# Editing an antibody against a TusA family sulfurtransferase

The target was a bacterial sulfurtransferase of the TusA family, and the binder was an antibody Fv with heavy and light chains.

Target sequence: MTGKTAFDREVDCYGLWCPMPIVKASEEMTRMEAGSVLKIISTDSAAEEDFRAWSRKTGNAFLECTRDGELLEIYIRKGA

Starting Fv: VH: EVQLVESGGGLVQPGGSLRLSCAASGFTLSLYLIHWVRQAPGKGLEWVASINSNIDFKSYADSVKGRFTISADTSKNTAYLQMNSLRAEDTAVYYCARDYQTYIDYWGQGTLVTVSS VL: DIQMTQSPSSLSASVGDRVTITCRASQSIRKYLAWYQQKPGKAPKLLIYSASSLQSGVPSRFSGSRSGTDFTLTISSLQPEDFATYYCQQNRRLPLTFGQGTKVEIK

The two are predicted to dock like this:
């Protein structure tokens, strides 16, 4: 079963290393409305913890991280 | 329109200091990754330092660590490069560059730094 | 650090020629490569991002391609305004690294 969390925008960070995934995602967030969901595609093994920490600091909601091999799909809702 | 304007270059003796400024317009500087990239006369491009104030990130090339400090003033929409203990090999045109989505899409015109006795 | 090896270091060509410049990464950088054009006394200008995507406002005679860690910039029909130095740059990770440049000169 391949049910997926709904999202409004997607950012591709496949193969990027710190800090590039956070930089890229933060830039996309500036173009989003509050309550919208960003999906981040990453292969950086540290990305889940980095995005959890970033979400806490910025008031965004970390919704989910799913893993398929080296592939991470991270979902974050933009706060107010 | 997006613009970056560097200033603060000049002639300085070895061991001296300079502060470069990169005044941004047409975008909020603190929301982007900003690079300093230099080019020695007749040579290629060399990355020097980066800042993203929004995520509290700074990074430096090994050749300048401990001597150069990158910073930004959000209220002035300006990035700075403080260069201390300057050496002859630091002689270059210094460009300020905006990174968007992992690619540099805008460059300033550059400011020349000459380190000479 | 990721080294970018660019070739040739210079070439001579005539208006209308097809020009090919290559860049090799010392390790996989996937699509995270950009091409820049620099004219004397001017700042670099972005031509190609993501290895093959054309930046807005750049003529369609410019194209980029990738095969593994080898990247190619092609100018299909060289124009007088294309005489410049071209640089590749990887942006997969810091430190950002550039090829040493390819100067395209009039024959």
């Amino acid at each position: 079963m391949t049910g997926k969390t709904a999202f409004d925008r997607e950012v591709d960070c496949y193969g990027l290393w710190c800090p590039m995934p956070i930089v890229k995602a933060s830039e996309e967030m500036t173009r989003m409305e509050a309550g919208s969901v960003l999906k981040i595609i990453s292969t950086d093994s540290a990305a889940e913890e980095d995005f959890r920490a970033w979400s806490r600091k910025t008031g965004n909601a970390f919704l989910e991280c799913t893993r398929d091999g080296e592939l991470l799909e991270i979902y974050i809702r933009k706060g107010a | 329109e997006v613009q970056l304007v560097e200033s603060g270059g000049g002639l300085v003796q070895p061991g001296g200091s300079l502060r470069l400024s990169c005044a941004a317009s047409g975008f909020t500087l603190s929301l982007y990754l900003i690079h300093w990239v230099r080019q020695a006369p007749g040579k290629g491009l060399e990355w020097v330092a980066s800042i993203n104030s929004n995520i509290d990130f700074k990074s430096y090339a090994d050749s300048v660590k401990g001597r150069f400090t990158i910073s930004a003033d959000t209220s002035k929409n300006t990035a700075y490069l403080q260069m201390n203990s300057l050496r002859a090999e630091d002689t270059a045109v210094y460009y300020c560059a905006r990174d968007y989505q992992t690619y540099i899409d805008y460059w300033g015109q550059g400011t020349l730094v000459t380190v000479s006795s | 650090d990721i080294q970018m090896t660019q070739s040739p270091s210079s070439l001579s060509a005539s208006v209308g020629d097809r020009v090919t410049i290559t860049c090799r990464a010392s390790q996989s950088i996937r699509k995270y490569l950009a091409w820049y054009q620099q004219k004397p006394g001017k700042a670099p200008k972005l031509l190609i991002y993501s290895a093959s995507s054309l930046q807005s406002g750049v003529p369609s005679r410019f194209s980029g391609s990738r095969s593994g860690t080898d990247f190619t910039l092609t100018i299909s029909s060289l124009q007088p305004e294309d005489f410049a130095t071209y640089y590749c740059q990887q942006n997969r990770r810091l430190p950002l690294t550039f090829g040493q440049g390819t100067k395209v000169e009039i024959k």

The site spanned a target loop carrying Y14, G15, L16, W17 and P19, and a neighbouring helical surface with hydrophobic residues (M20, I22, V23, W54) and charged ones (K24, E27, R31, K57). Numbering is sequential along each chain, not by an antibody scheme. All structures and changes in binding described here were predicted, not measured.

## Trial 1: light R92S

Light R92S, in CDR-L3, was predicted to improve binding and became the current lead. Arginine had lain against target G15 and W17 and hydrogen-bonded to the G15 backbone. Serine kept only the backbone-to-backbone hydrogen bond with W17. A gain despite lost contacts suggests that a small side chain fitted more comfortably beside this loop.

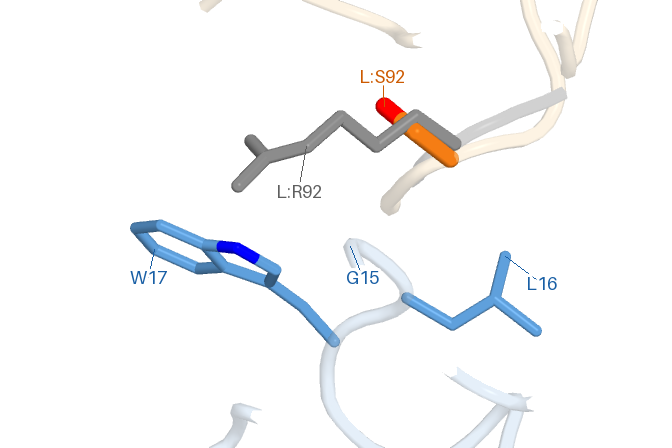
Light R92S beside target G15, L16 and W17, with the old side chain gray, the new one orange and target residues blue. Dashes in these pictures mark polar contacts in a single prediction; a bond that most other predictions lack is treated as absent in the text.

## Trial 2: heavy Y100H

Heavy Y100H, in CDR-H3, left predicted binding unchanged. Tyrosine had rested against target E27, which the smaller histidine only grazed, and heavy Q101 lost its hydrogen bond to the target K24 backbone. Neither contact appeared decisive.

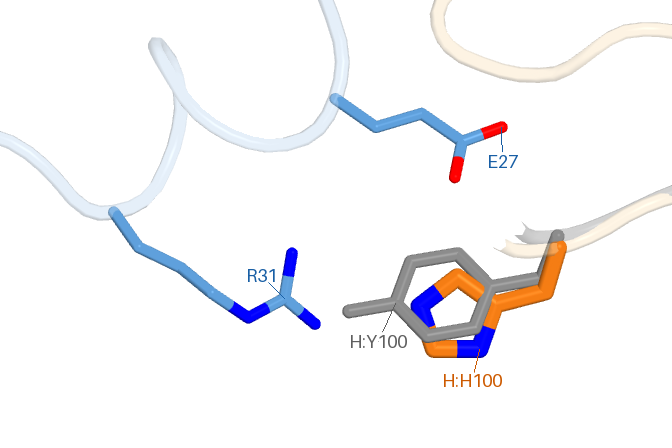
Heavy Y100H with target E27 and R31.

## Trial 3: heavy D99K

Heavy D99K, in CDR-H3, was predicted to destabilize the complex severely. Aspartate had sat near the like charge of target E27, whereas lysine formed a salt bridge with it and touched target M20 and V23. Heavy N54 also gained a hydrogen bond to target S26. However, heavy Y100 lost its packing against E27, and heavy Q101 lost hydrogen bonds to E27 and the target K24 backbone. Accommodating lysine may have disturbed the loop more than the charge pairing repaid.

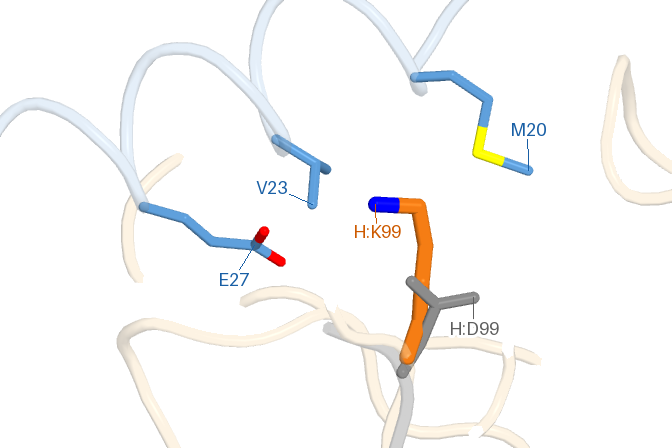
Heavy D99K with target M20, V23 and E27.

## Trial 4: heavy Y32F

Predicted affinity held steady with heavy Y32F, in CDR-H1. Both rings merely brushed target E27, so the hydroxyl probably contributed little. Heavy Q101 again lost its bond to the target K24 backbone.

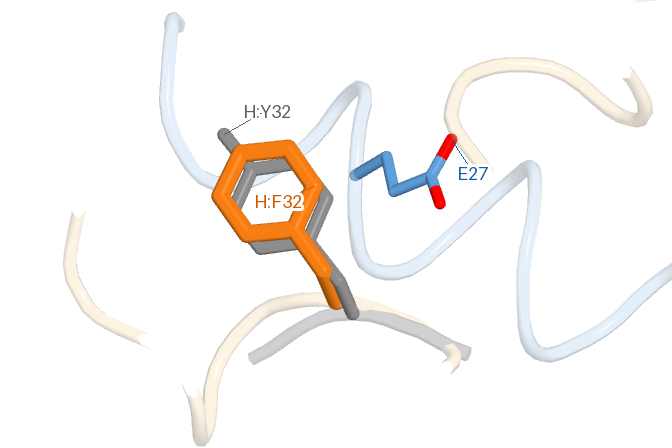
Heavy Y32F with target E27.

## Trial 5: light R30K

Light R30K, in CDR-L1, made no appreciable difference to predicted binding. Lysine gave up arginine's salt bridge with target D12 and hydrogen bond to the target Y14 backbone, but still lay against Y14 and added contact with G15. Those polar links seemed dispensable.

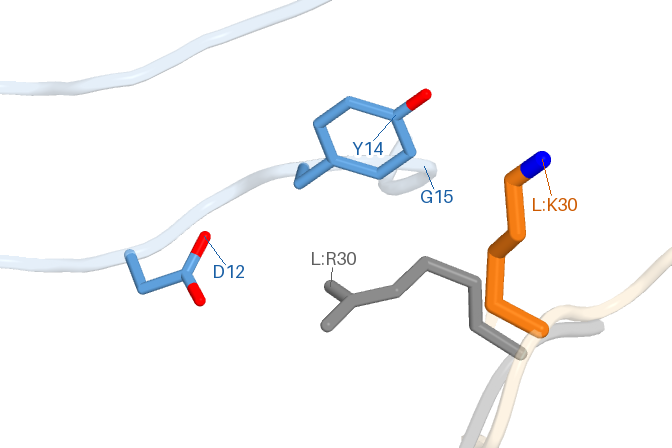
Light R30K with target D12, Y14 and G15.

## Trial 6: heavy Y100K

With heavy Y100K, predicted binding was unchanged. Tyrosine's contact with target E27 gave way to a positive charge near target R31. Heavy Y32 settled against E27, perhaps offsetting the loss and any repulsion.

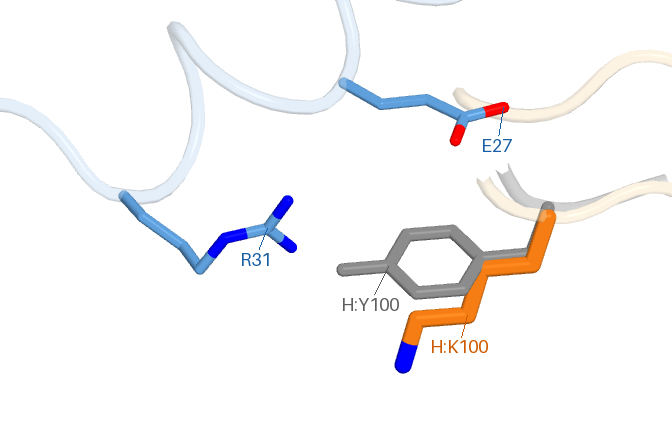
Heavy Y100K with target E27 and R31.

## Trial 7: light S92F

Predicted affinity fell sharply with light S92F. Phenylalanine pressed against target G15 and L16, but serine's backbone bond to W17 vanished. Also lost were heavy T102's contact with target L16, light Y32's hydrogen bond to target Y14 and light L94's contact with target P19. New contacts from heavy F57 to target C18 and light R93 to target G15 did not compensate. The rigid ring probably shifted the surrounding interface.

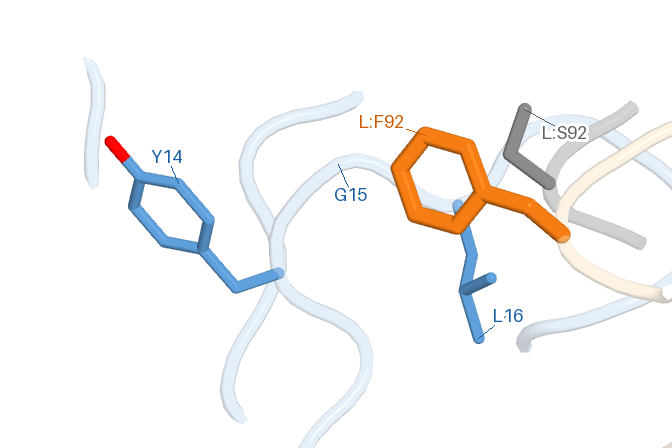
Light S92F with target Y14, G15 and L16.

## Trial 8: light K31R

Light K31R, in CDR-L1, was predicted neither to improve nor to impair binding. Lysine had scarcely reached target D12, while arginine formed a salt bridge with it. Surface charge pairs often yield little because water already solvates both partners, which may have applied here.

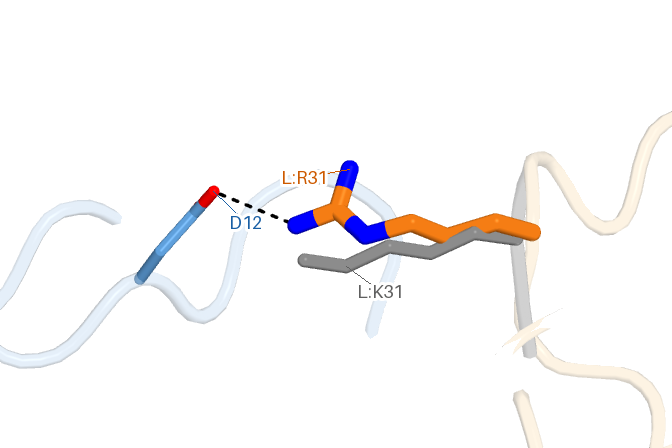
Light K31R with target D12.

## Trial 9: light L94R

Light L94R, in CDR-L3, was predicted to impair binding greatly. Leucine had covered target P19 and M20. Arginine kept P19 and hydrogen-bonded to the target C18 backbone, but lost M20. Light S92 gained a bond to the target G15 backbone, while heavy Q101 lost its bond to target K24. The likely cost was placing a charge on a hydrophobic patch.

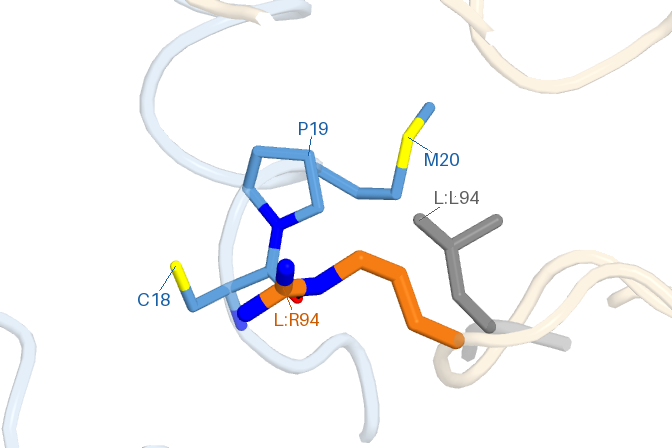
Light L94R with target C18, P19 and M20.

## Trial 10: heavy Q101L

Heavy Q101L, in CDR-H3, reduced predicted binding. Glutamine had lain along target K24 and hydrogen-bonded to its backbone and to target E27. Leucine touched E27 and kept the bond made through its own backbone, but its side chain could form none. Heavy Y100 also lost contact with E27. A polar side chain seemed better suited to this charged surface.

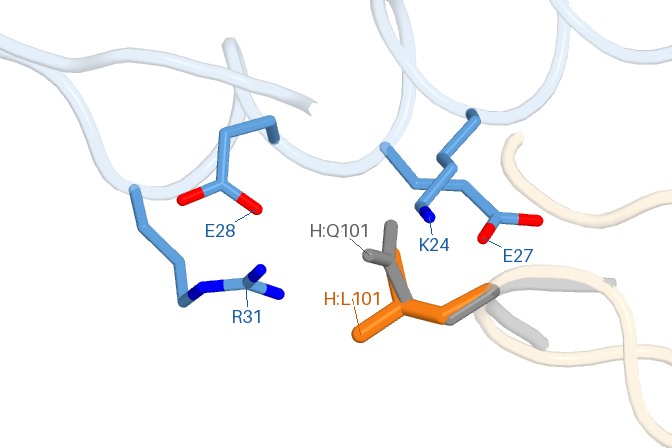
Heavy Q101L with target K24, E27, E28 and R31.

## Trial 11: heavy D56F

Heavy D56F, in CDR-H2, was predicted to stabilize the complex and joined light R92S in the current lead. Aspartate's salt bridge with target K57 was replaced by phenylalanine packing against the same residue. Lysine has a long hydrocarbon stem, and covering it may have been worth more than pairing its charge. The gain came although heavy Q101 lost its bond to the target K24 backbone.

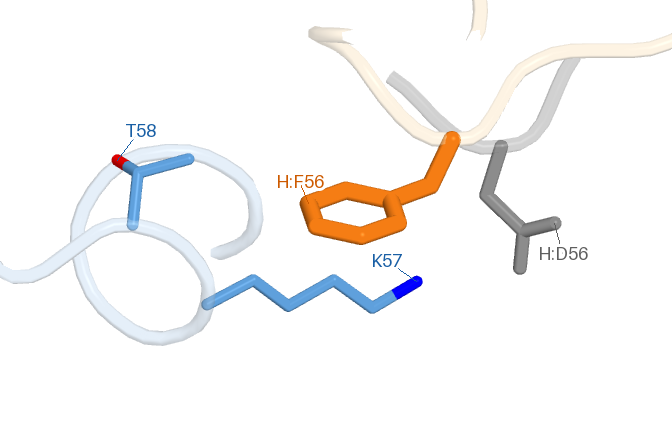
Heavy D56F with target K57 and T58.

## Trial 12: heavy Y100F

Predicted affinity stayed level after heavy Y100F. Phenylalanine rested against target E27 as tyrosine had. Together with histidine and lysine, this pointed to a tolerant position.

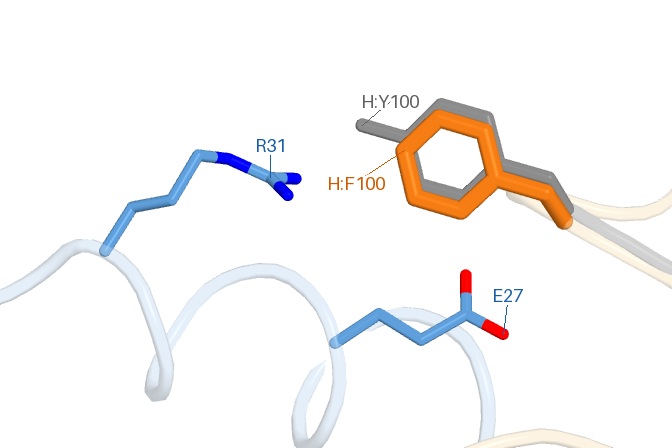
Heavy Y100F with target E27 and R31.

## Trial 13: heavy I55V

Heavy I55V, in CDR-H2, left predicted binding about the same. Isoleucine had touched target I22, V23 and W54, and the shorter valine lost only V23. The remaining hydrophobic contact apparently sufficed.

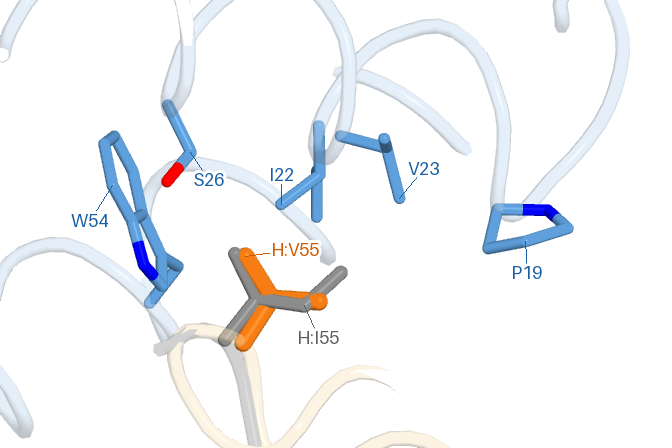
Heavy I55V with target residues including I22, V23 and W54.

## Trial 14: light R30Y

Predicted affinity rose with light R30Y, which was added to the current lead. By this stage arginine's only contact was packing against target Y14, and tyrosine did the same. An aromatic partner may have suited that ring better than arginine or lysine, though the contacts alone did not explain the gain. Meanwhile, heavy Y32 replaced heavy Y100 against target E27.

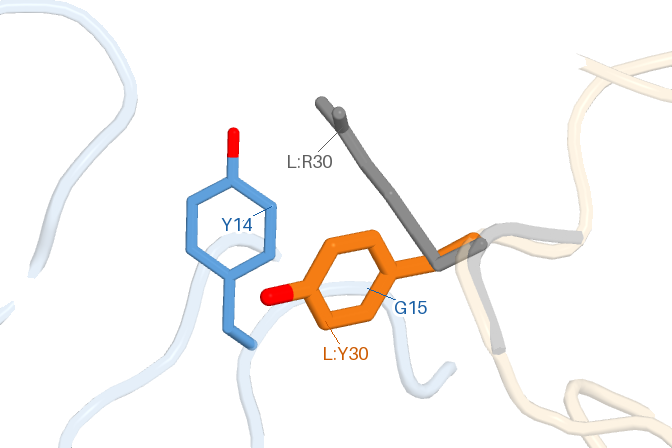
Light R30Y with target Y14 and G15.

## Trial 15: light S92W

Light S92W was predicted to destabilize the complex severely. Serine had made a backbone bond to target W17, but the tryptophan variant could not be modelled reliably, leaving its contacts unknown. As with phenylalanine, excess bulk was a plausible cause.

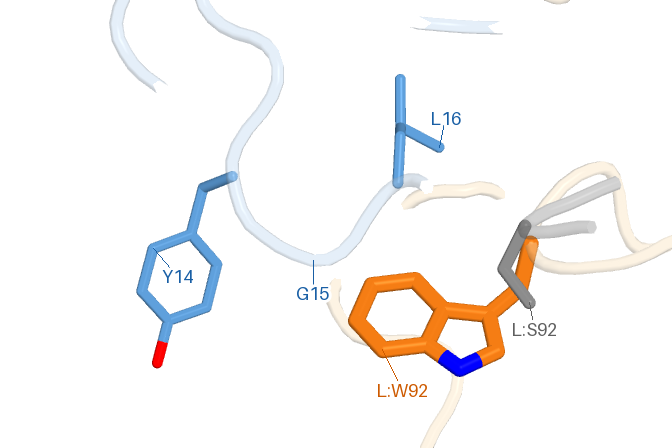
Light S92W with target Y14, G15 and L16.

## Trial 16: light L94I

Predicted binding was unchanged by light L94I. Isoleucine kept leucine's contact with target P19 but not M20. Arginine had also lost M20, so its penalty more likely came from charge or length.

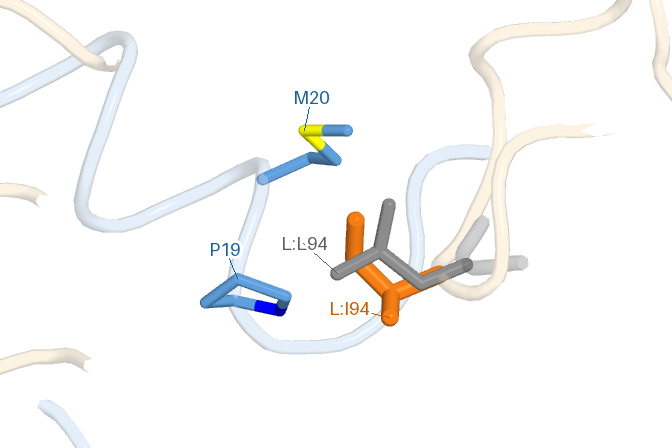
Light L94I with target P19 and M20.

## The final design and what this target wants

The best design carried light R92S, heavy D56F and light R30Y. Its predicted binding was greatly improved over the start, and its interface was modelled with confidence.

Final Fv: VH: EVQLVESGGGLVQPGGSLRLSCAASGFTLSLYLIHWVRQAPGKGLEWVASINSNIFFKSYADSVKGRFTISADTSKNTAYLQMNSLRAEDTAVYYCARDYQTYIDYWGQGTLVTVSS VL: DIQMTQSPSSLSASVGDRVTITCRASQSIYKYLAWYQQKPGKAPKLLIYSASSLQSGVPSRFSGSRSGTDFTLTISSLQPEDFATYYCQQNSRLPLTFGQGTKVEIK

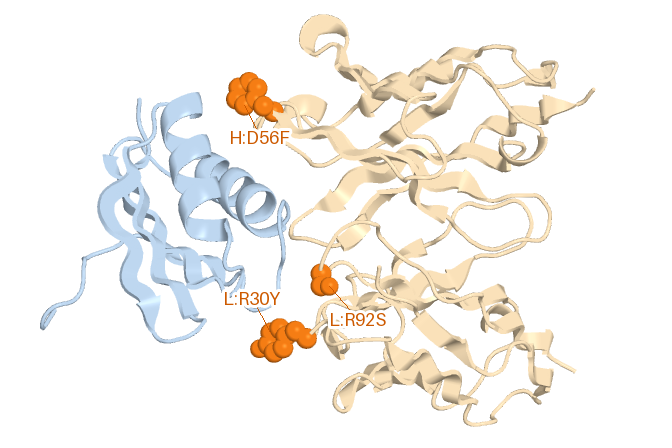
The whole final complex, with the target pale blue, the binder pale orange and side chains that differ from the start as orange spheres.

Along the target loop, the predictions favored small serine at light 92, bonded through its backbone to target W17, and tyrosine at light 30 against target Y14, which the unedited light Y32 also contacted. The hydrophobic surface suited aliphatic residues: leucine or isoleucine at light 94, and isoleucine or valine at heavy 55. Against the charged helical residues, the predictions favored phenylalanine at heavy 56 on target K57 and hydrogen-bonding glutamine at heavy 101 beside target E27. Heavy 100 tolerated varied side chains.

The predictions argued against bulky aromatics at light 92, arginine at light 94, lysine at heavy 99 and leucine at heavy 101. Added salt bridges brought no predicted gain, so side chains that fit the surface and preserve the hydrogen bonds to target W17 and E27 looked the more promising choice.